A proline sat in a loop just ahead of a strand, its rigid, nonpolar ring standing out in a largely polar stretch of the target. That target was the reductase component of p-hydroxyphenylacetate 3-hydroxylase from Alphaproteobacteria, possibly one domain of it. All structures here, and every gain, loss or tie, came from computation rather than measurement.

Target sequence: MSFDSEKYRQALGRFATGVTIVTGLTAEDQPVGVTVNAFASVSLDPPLVLICLANDTGSLEAFTKGDRFAVNILENNQRELSESFAGPRDHKFKNQPYEKWDSDCPILPGCLVNLECTRINVMEGGDHVIVLGRVDRIERAADGQPLLYFKSAYGRLGDD

Starting binder: REFYYSFEFESPEEAVEALRRFRRSNPSFAKKVSDRLAAEKLLRAVIEYLIENGAYDLIAELLR

Modelled complex:
Amino acid sequence: MSFDSEKYRQALGRFATGVTIVTGLTAEDQPVGVTVNAFASVSLDPPLVLICLANDTGSLEAFTKGDRFAVNILENNQRELSESFAGPRDHKFKNQPYEKWDSDCPILPGCLVNLECTRINVMEGGDHVIVLGRVDRIERAADGQPLLYFKSAYGRLGDD
Amino acid sequence: REFYYSFEFESPEEAVEALRRFRRSNPSFAKKVSDRLAAEKLLRAVIEYLIENGAYDLIAELLR
Repeated sequence: MSFDSEKYRQALGRFATGVTIVTGLTAEDQPVGVTVNAFASVSLDPPLVLICLANDTGSLEAFTKGDRFAVNILENNQRELSESFAGPRDHKFKNQPYEKWDSDCPILPGCLVNLECTRINVMEGGDHVIVLGRVDRIERAADGQPLLYFKSAYGRLGDD
Repeated sequence: REFYYSFEFESPEEAVEALRRFRRSNPSFAKKVSDRLAAEKLLRAVIEYLIENGAYDLIAELLR
């Protein structure tokens, strides 16, 4: 017995997530970024996280071969930023300010949390890759609310 | 800690939109000093571009 991809996507969309933009560098030191909601904490000691990237991601090599990457966990006012990094758009960093921490990987302003990571491993996952990273540096906003993703749509935390 | 800003506007309207997009994604709260500095640098770059291109009506609109 099998199920079609639409039924599968709908079922998985019931798992509410935050939204991230993962950032990195090409071999030519050019900034890249892609919107990802497939993010998980993995370990506290050592501090490990993972992200999942589709095999057809245009900037995939920056994350599978680059030494460093960053995870930028979005704040609820950053839906437009999420949309601008979601597809295969040229020049995503044109007129987009960012910081650099201990690496040249972009650290995006206004986020709820920024994580700067060292890539530890890359694993195959069917039509995606799983990138495991050790978190080297963290900054968290003093306040703010997360941008959420649920049922293939953006959302916000309620007042409860 | 190092701030990197690459501003390359192709029209006055694009410059204004870049600033407005940034402000929508970074509301004026005291989240981090770096976010405030980024906003200030972008505003300066936009204003300088608008002056160089004679777009004074757009400058007035931004300062309203």

The binder had 64 residues, and every higher residue number below belongs to the target. Each design was made from the baseline, the best binder so far, and compared with it.

The first design put tyrosine in place of Phe3 and valine in place of Tyr4 in the binder's strand. Neither old residue had dependable contacts, since the starting binder could not be placed with confidence. Predicted affinity rose, and this became the baseline. Tyr3 lay against the target's Glu99, while Val4 made a backbone hydrogen bond with Tyr98 and rested on Tyr98 and Lys100. Valine favors strands and may have helped the two backbones pair.

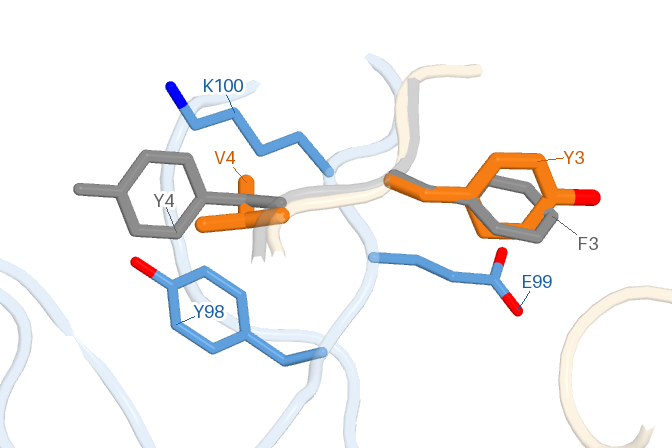
Tyrosine in place of Phe3 and valine in place of Tyr4 beside target Tyr98, Glu99 and Lys100, with old side chains gray, new ones orange and target residues blue. Dashes in these pictures mark polar contacts in a single prediction; a bond that most other predictions lack is treated as absent in the text.

Next came proline in place of that Val4, lysine in place of Glu17, which sat near the like-charged Glu80, and glutamate in place of Arg24, which formed a salt bridge with Glu80. The design scored far below the baseline in the model and had no reliable placement. Proline lacks the amide hydrogen used in strand pairing, and Glu24 would face another acid, so either could have been responsible.

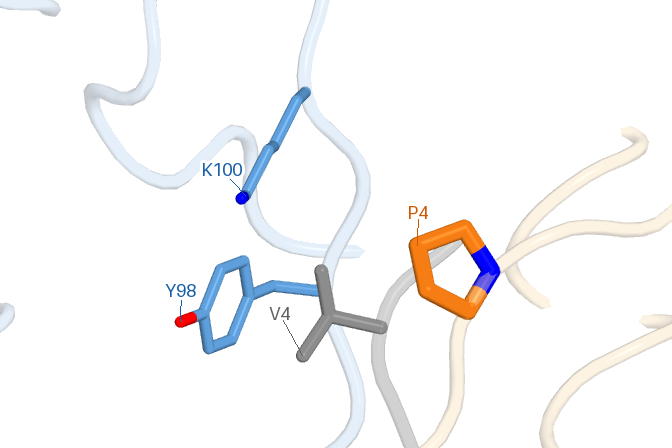
Proline in place of Val4, laid onto the earlier design's pose, with target Tyr98 and Lys100.

Arginine in place of Glu8 was combined with lysine in place of Phe22. Glu8 had a backbone hydrogen bond to Asn95, and Phe22 leaned on the target's Pro97 and Pro109. Predicted affinity fell sharply, leaving the binder's position uncertain. A charged lysine probably suited the proline rings poorly, and Arg8 may have been repelled by nearby Lys94.

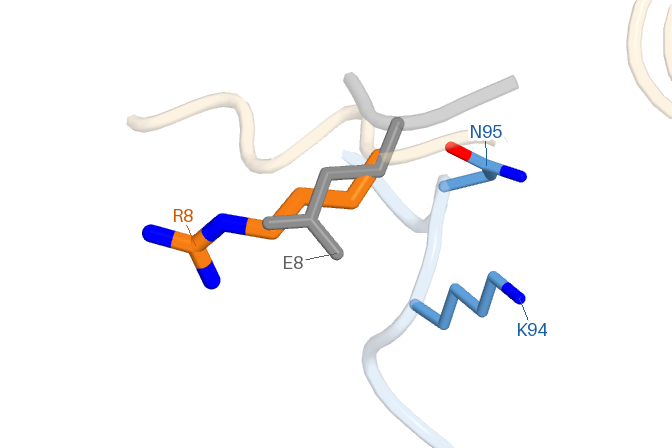
Arginine in place of Glu8, with target Lys94 and Asn95.

Another design had asparagine in place of Ser6, which grazed Asn95, and valine in place of Arg21, which lay against Glu80. Predicted affinity was essentially unchanged, and the baseline stayed. Asn6 formed a backbone hydrogen bond with Asn95 and Glu8 reached Lys94, but Val21 hardly met Glu80 and Phe7 left Asn95. Gains and losses may have cancelled.

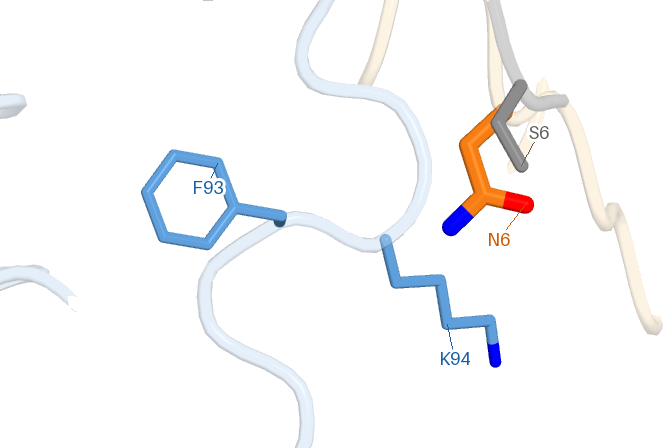
Asparagine in place of Ser6, with target Phe93 and Lys94.

In the loop after the binder's strand, tyrosine went in place of Phe7 and leucine in place of Phe9. Both rings had touched Asn95, and Phe7 also met Pro97. The modelled interaction got weaker, and no convincing arrangement emerged. The added hydroxyl or the lost ring may have spoiled a close fit.

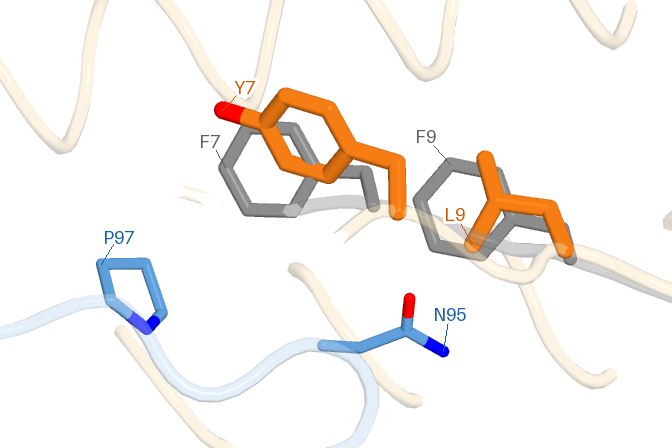
Tyrosine in place of Phe7 and leucine in place of Phe9, with target Asn95 and Pro97.

The binder's second helix received tyrosine in place of Ser34, which hydrogen-bonded to Glu99, and lysine in place of Ala38, which brushed Pro97. This design was predicted to bind more weakly, with no well-defined complex. Tyrosine may have been too bulky for the serine's role, and lysine brought charge toward a nonpolar ring.

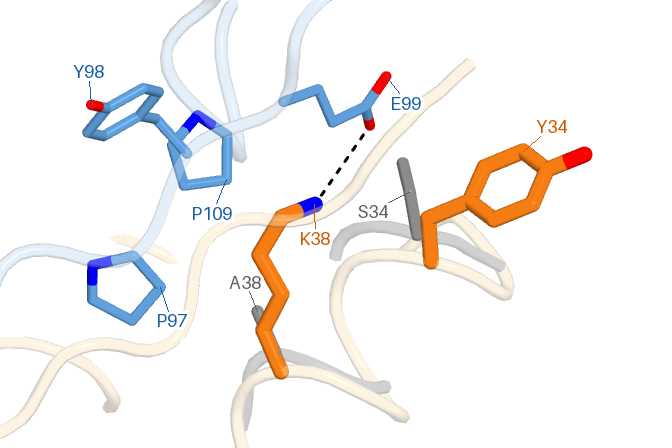
Tyrosine in place of Ser34 and lysine in place of Ala38, with target Pro97, Tyr98, Glu99 and Pro109.

Methionine in place of Arg1 and leucine in place of Glu14 then accompanied tyrosine in place of Phe7. Arg1 had formed salt bridges with Glu99 and Glu139 and touched Trp101, while Glu14 paired with Lys94. Predicted affinity dropped steeply, and the docking became unreliable. Losing charge pairs at both ends of the site was a likely cause, though Tyr7 may have contributed.

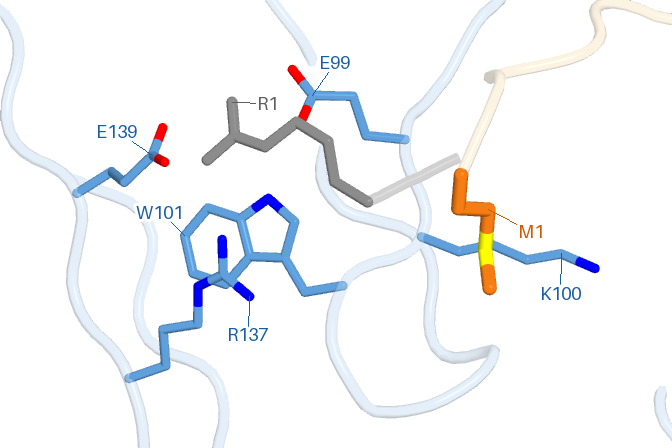
Methionine in place of Arg1, laid onto the earlier design's pose, with target Glu99, Trp101, Arg137 and Glu139.

The following design used arginine in place of Glu2, which lay against Lys100 and paired with its backbone, and aspartate in place of Glu10, a salt-bridge partner of Lys94. It was predicted to bind more tightly, and both mutations were kept. Arg2 retained the backbone bond and Asp10 the salt bridge, so the contacts offered no clear explanation.

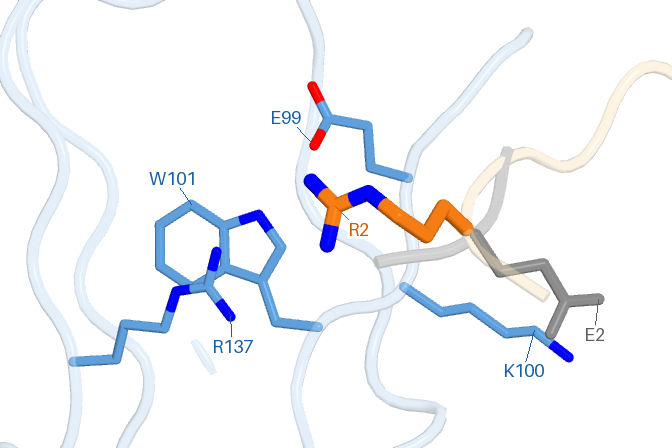
Arginine in place of Glu2, with target Glu99, Lys100, Trp101 and Arg137.

Proline in place of Glu8, with its backbone bond to Asn95, was tried alongside phenylalanine in place of Arg21, which by now formed a salt bridge with Glu80. Predicted affinity fell. Pro8 bonded through its backbone to Lys94 instead, and Phe21 settled on Glu80 and Leu81. Despite other new contacts, Phe7 left Pro97 and Ser34 lost its hydrogen bond to Glu99, suggesting an unhelpful shift across the interface.

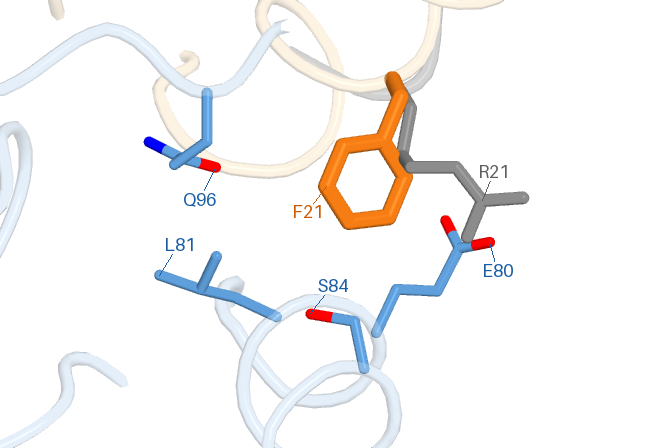
Phenylalanine in place of Arg21, with target Glu80, Leu81, Ser84 and Gln96.

Valine in place of Glu17 removed the acid near Glu80, while proline in place of Lys32 removed a partner of Glu99 and Glu139. The modelled interaction weakened. Neither new residue held a lasting contact, and Arg21 lost its salt bridge with Glu80. Any relief from repulsion was apparently outweighed by the missing charge pairs.

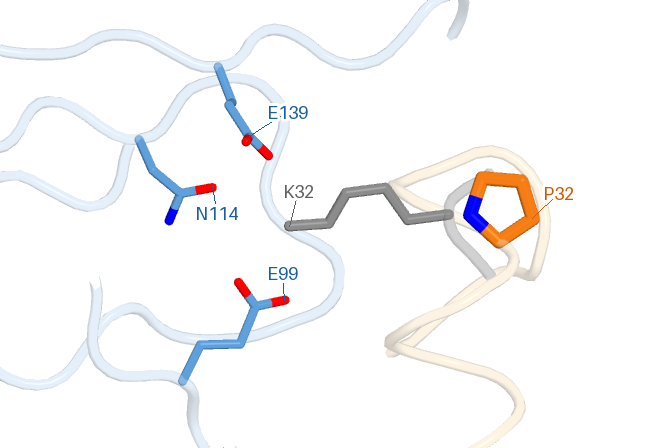
Proline in place of Lys32, with target Glu99, Asn114 and Glu139.

Tryptophan in place of Tyr3, which rested on Glu99, came with isoleucine in place of Phe22, which covered Pro97 and Pro109. The computed interaction was much weaker. Trp3 spread over Pro97, Tyr98, Glu99 and Pro109, while Ile22 reached only Pro97. Lys32 and Ser34 lost their bonds to Glu99, and Arg21 traded its Glu80 salt bridge for a hydrogen bond to Gln96. The large indole may have gained its contacts by displacing useful polar ones.

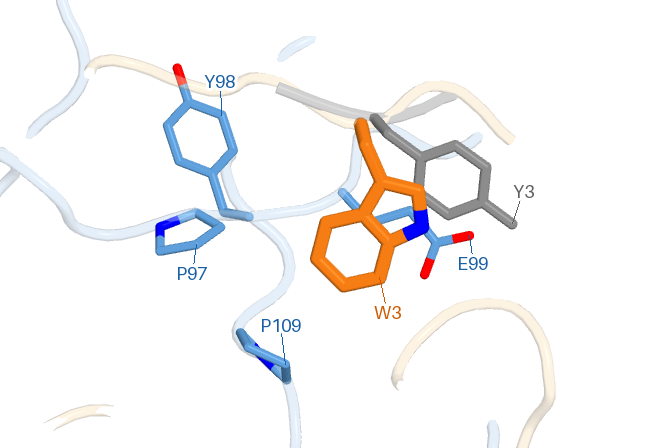
Tryptophan in place of Tyr3, with target Pro97, Tyr98, Glu99 and Pro109.

A broader design put glutamine in place of Arg2, phenylalanine in place of Tyr3, leucine in place of Phe7 and phenylalanine in place of Lys32. The old residues had engaged Lys100, Glu99, the Asn95 and Pro97 loop, and the Glu99 and Glu139 pair, respectively. Predicted affinity fell a long way, and the model found no secure fit. Lost positive charge near the target's acids was one possible reason among several.

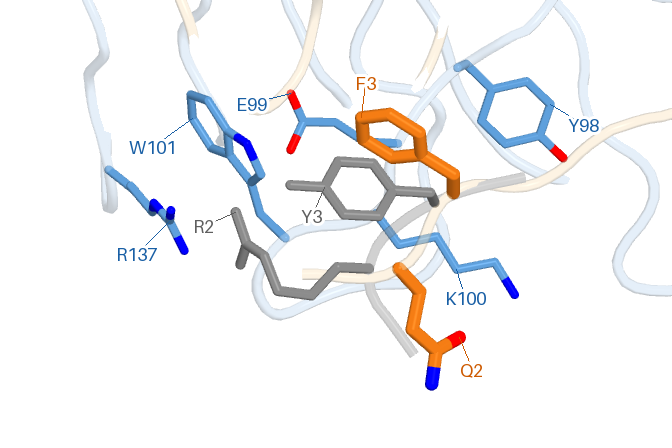
Glutamine in place of Arg2 and phenylalanine in place of Tyr3, with target Tyr98, Glu99, Lys100 and Trp101.

Asparagine in place of Ser6 returned, now with asparagine in place of Glu8 and methionine in place of Leu42. Ser6 had skimmed Asn95, Glu8 had a backbone bond to it, and Leu42 had no regular partner. The modelled interaction got stronger, giving a new baseline. Asn6 paired with Asn95's backbone, Asn8 kept its bond and touched Lys94, Met42 reached Asn95, and Lys31 met Gly110. Fuller enclosure of Asn95 probably helped, although Asn6 had brought no net gain with its earlier companion.

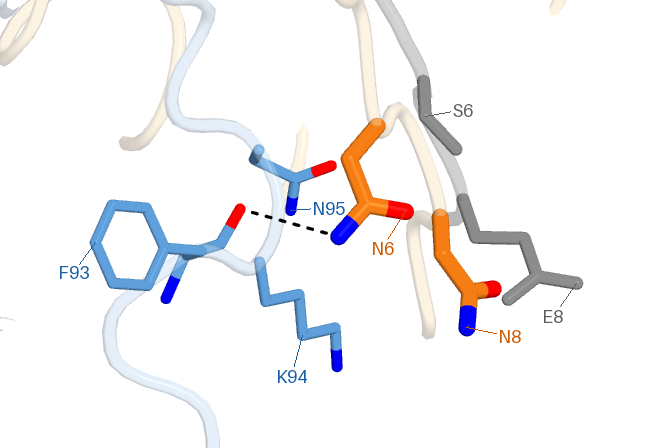
Asparagine in place of both Ser6 and Glu8, with target Phe93, Lys94 and Asn95.

Methionine then went in place of Tyr3, isoleucine in place of Val4, tyrosine in place of Ala18 and asparagine in place of Lys32. Tyr3 and Val4 had together lined Pro97 through Lys100, Ala18 touched Asn95, and Lys32 bridged Glu99 and Glu139. The design was predicted to bind far more weakly and could not be positioned with confidence. Tyr18 may have crowded Asn95, and Asn32 could not form salt bridges, but neither effect was isolated.

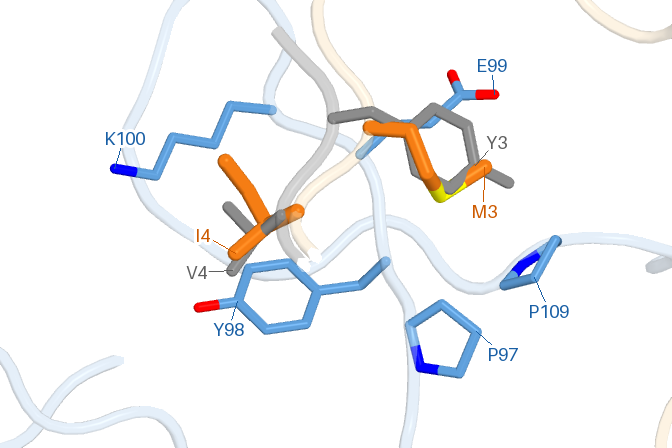
Methionine in place of Tyr3 and isoleucine in place of Val4, with target Pro97, Tyr98, Glu99 and Lys100.

Arginine in place of Lys32, the partner of Glu99 and Glu139, was joined by valine in place of Leu37, methionine in place of Ala38 and threonine in place of Ala39. Of those helix residues, only Ala38 had touched the target, lightly at Pro97. Predicted affinity rose, and the whole set was carried forward. Arg32 gave up the salt bridges but hydrogen-bonded to Asn114 and the backbone of Cys111, and lay against Glu139. Met38 covered Pro97, Tyr98 and Pro109 as Tyr3 withdrew from Pro97 and Tyr98, and Met42 also reached Pro97. Val37 and Thr39 made no stable contact, so the arginine's bonds and the methionine's nonpolar cover were the likelier contributors.

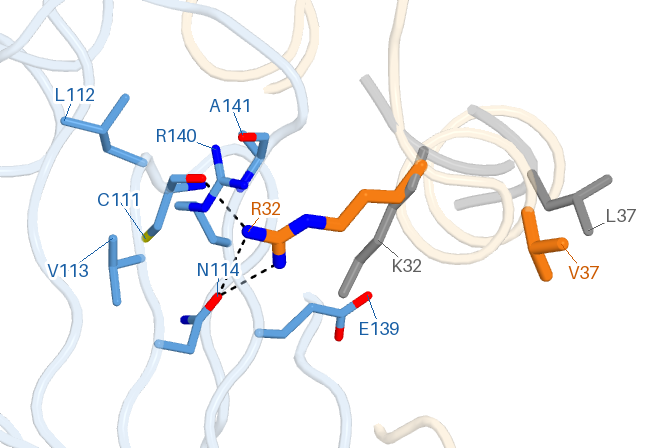
Arginine in place of Lys32 and valine in place of Leu37, with target Cys111, Asn114 and Glu139.

Glycine in place of Arg2 was paired with tyrosine in place of Phe7, which sat on Pro97. By this stage Arg2 formed a salt bridge with Asp104, besides lying along Lys100 and bonding to its backbone. The modelled interaction became much weaker. Gly2 kept only the backbone bond, Tyr7 scarcely reached Asn95 and Pro97, Arg1 lost its salt bridge with Glu99, and Met42 left Asn95. Flexible glycine may have loosened the strand, and backbone pairing alone seemed insufficient.

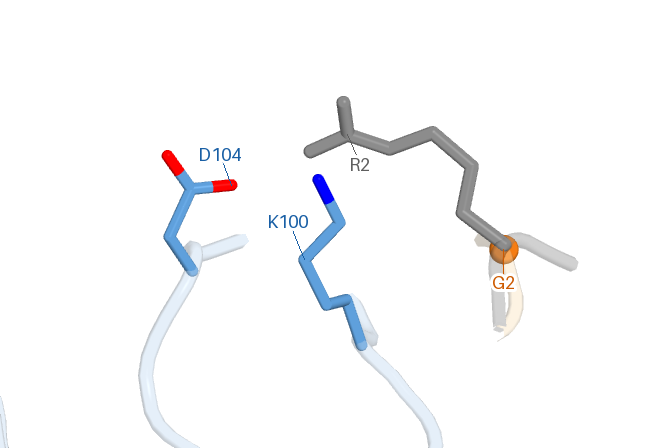
Glycine in place of Arg2, with target Lys100 and Asp104.

A further design carried leucine in place of Arg1, proline in place of Arg2, threonine in place of Ser25 and glutamate in place of Lys31. The arginines had paired with Glu99, Glu139 and Asp104, Ser25 had a backbone bond to Gln78, and Lys31 just reached Gly110. It scored below the baseline in the prediction. Pro2 kept the backbone bond with Lys100 and Thr25 added packing on Gln78 and Leu81, but Leu1 and Glu31 only brushed Lys100 and Ala142, respectively. The lost salt bridges probably cost more than the packing returned.

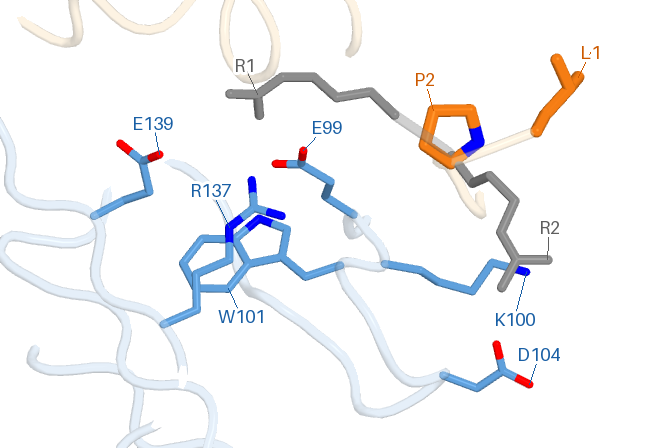
Leucine in place of Arg1 and proline in place of Arg2, with target Glu99, Lys100, Asp104 and Glu139.

Leucine went in place of both Ala18 and Met38, with glutamine in place of Met42. Ala18 had touched Asn95, Met38 covered Pro97, Tyr98 and Pro109, and Met42 spanned Asn95 and Pro97. Predicted affinity fell heavily, and no trustworthy complex remained. Leu18 may have been too large, branched Leu38 a poorer fit, or Gln42 too polar.

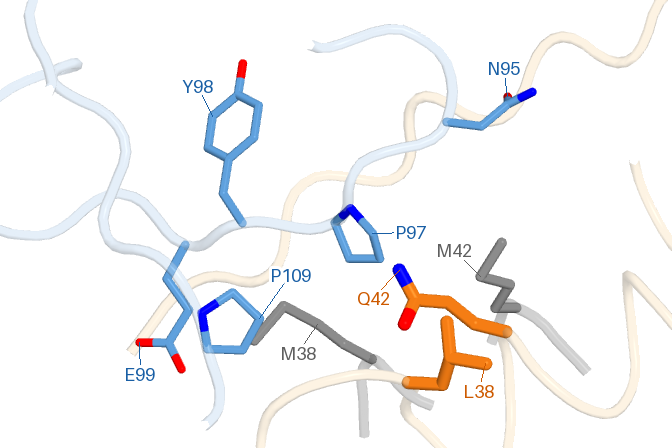
Leucine in place of Met38 and glutamine in place of Met42, with target Asn95, Pro97, Tyr98 and Pro109.

The best design overall was the one that introduced Arg32, Val37, Met38 and Thr39, on top of Arg2, Tyr3, Val4, Asn6, Asn8, Asp10 and Met42. It had a confidently modelled interface and was predicted to bind far more tightly than the start.

Final binder: RRYVYNFNFDSPEEAVEALRRFRRSNPSFAKRVSDRVMTEKMLRAVIEYLIENGAYDLIAELLR

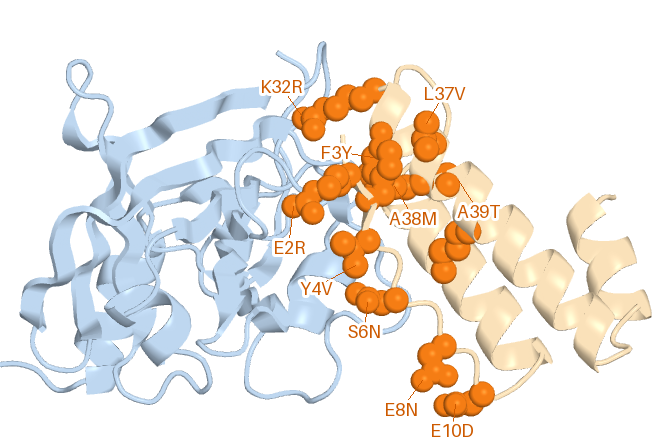
The whole final complex, with the target pale blue, the binder pale orange and side chains that differ from the start as orange spheres.

Because mutations always came in groups, the preferences at individual positions remained inferences. The predictions favored a binder whose backbone paired with the target's Asn95, Tyr98 and Lys100, with tyrosine at binder position 3, valine at 4 and asparagines at 6 and 8. They favored nonpolar cover around the target's Pro97 and Pro109, supplied by phenylalanines at 7 and 22 and methionines at 38 and 42, with Phe9 and a small Ala18 beside Asn95.

Around that center, the predictions favored polar partners: Arg1 for the target's Glu99 and Glu139, Arg2 for Asp104, Arg24 for Glu80, acids at 10 and 14 for Lys94, Ser34 for Glu99, and Arg32 for Cys111 and Asn114. They counted against designs that put proline in the binder's strand, tyrosine at 7, bulk at 18 or 34, or lysine against the target's prolines, and against those that gave up charged partners for nonpolar side chains.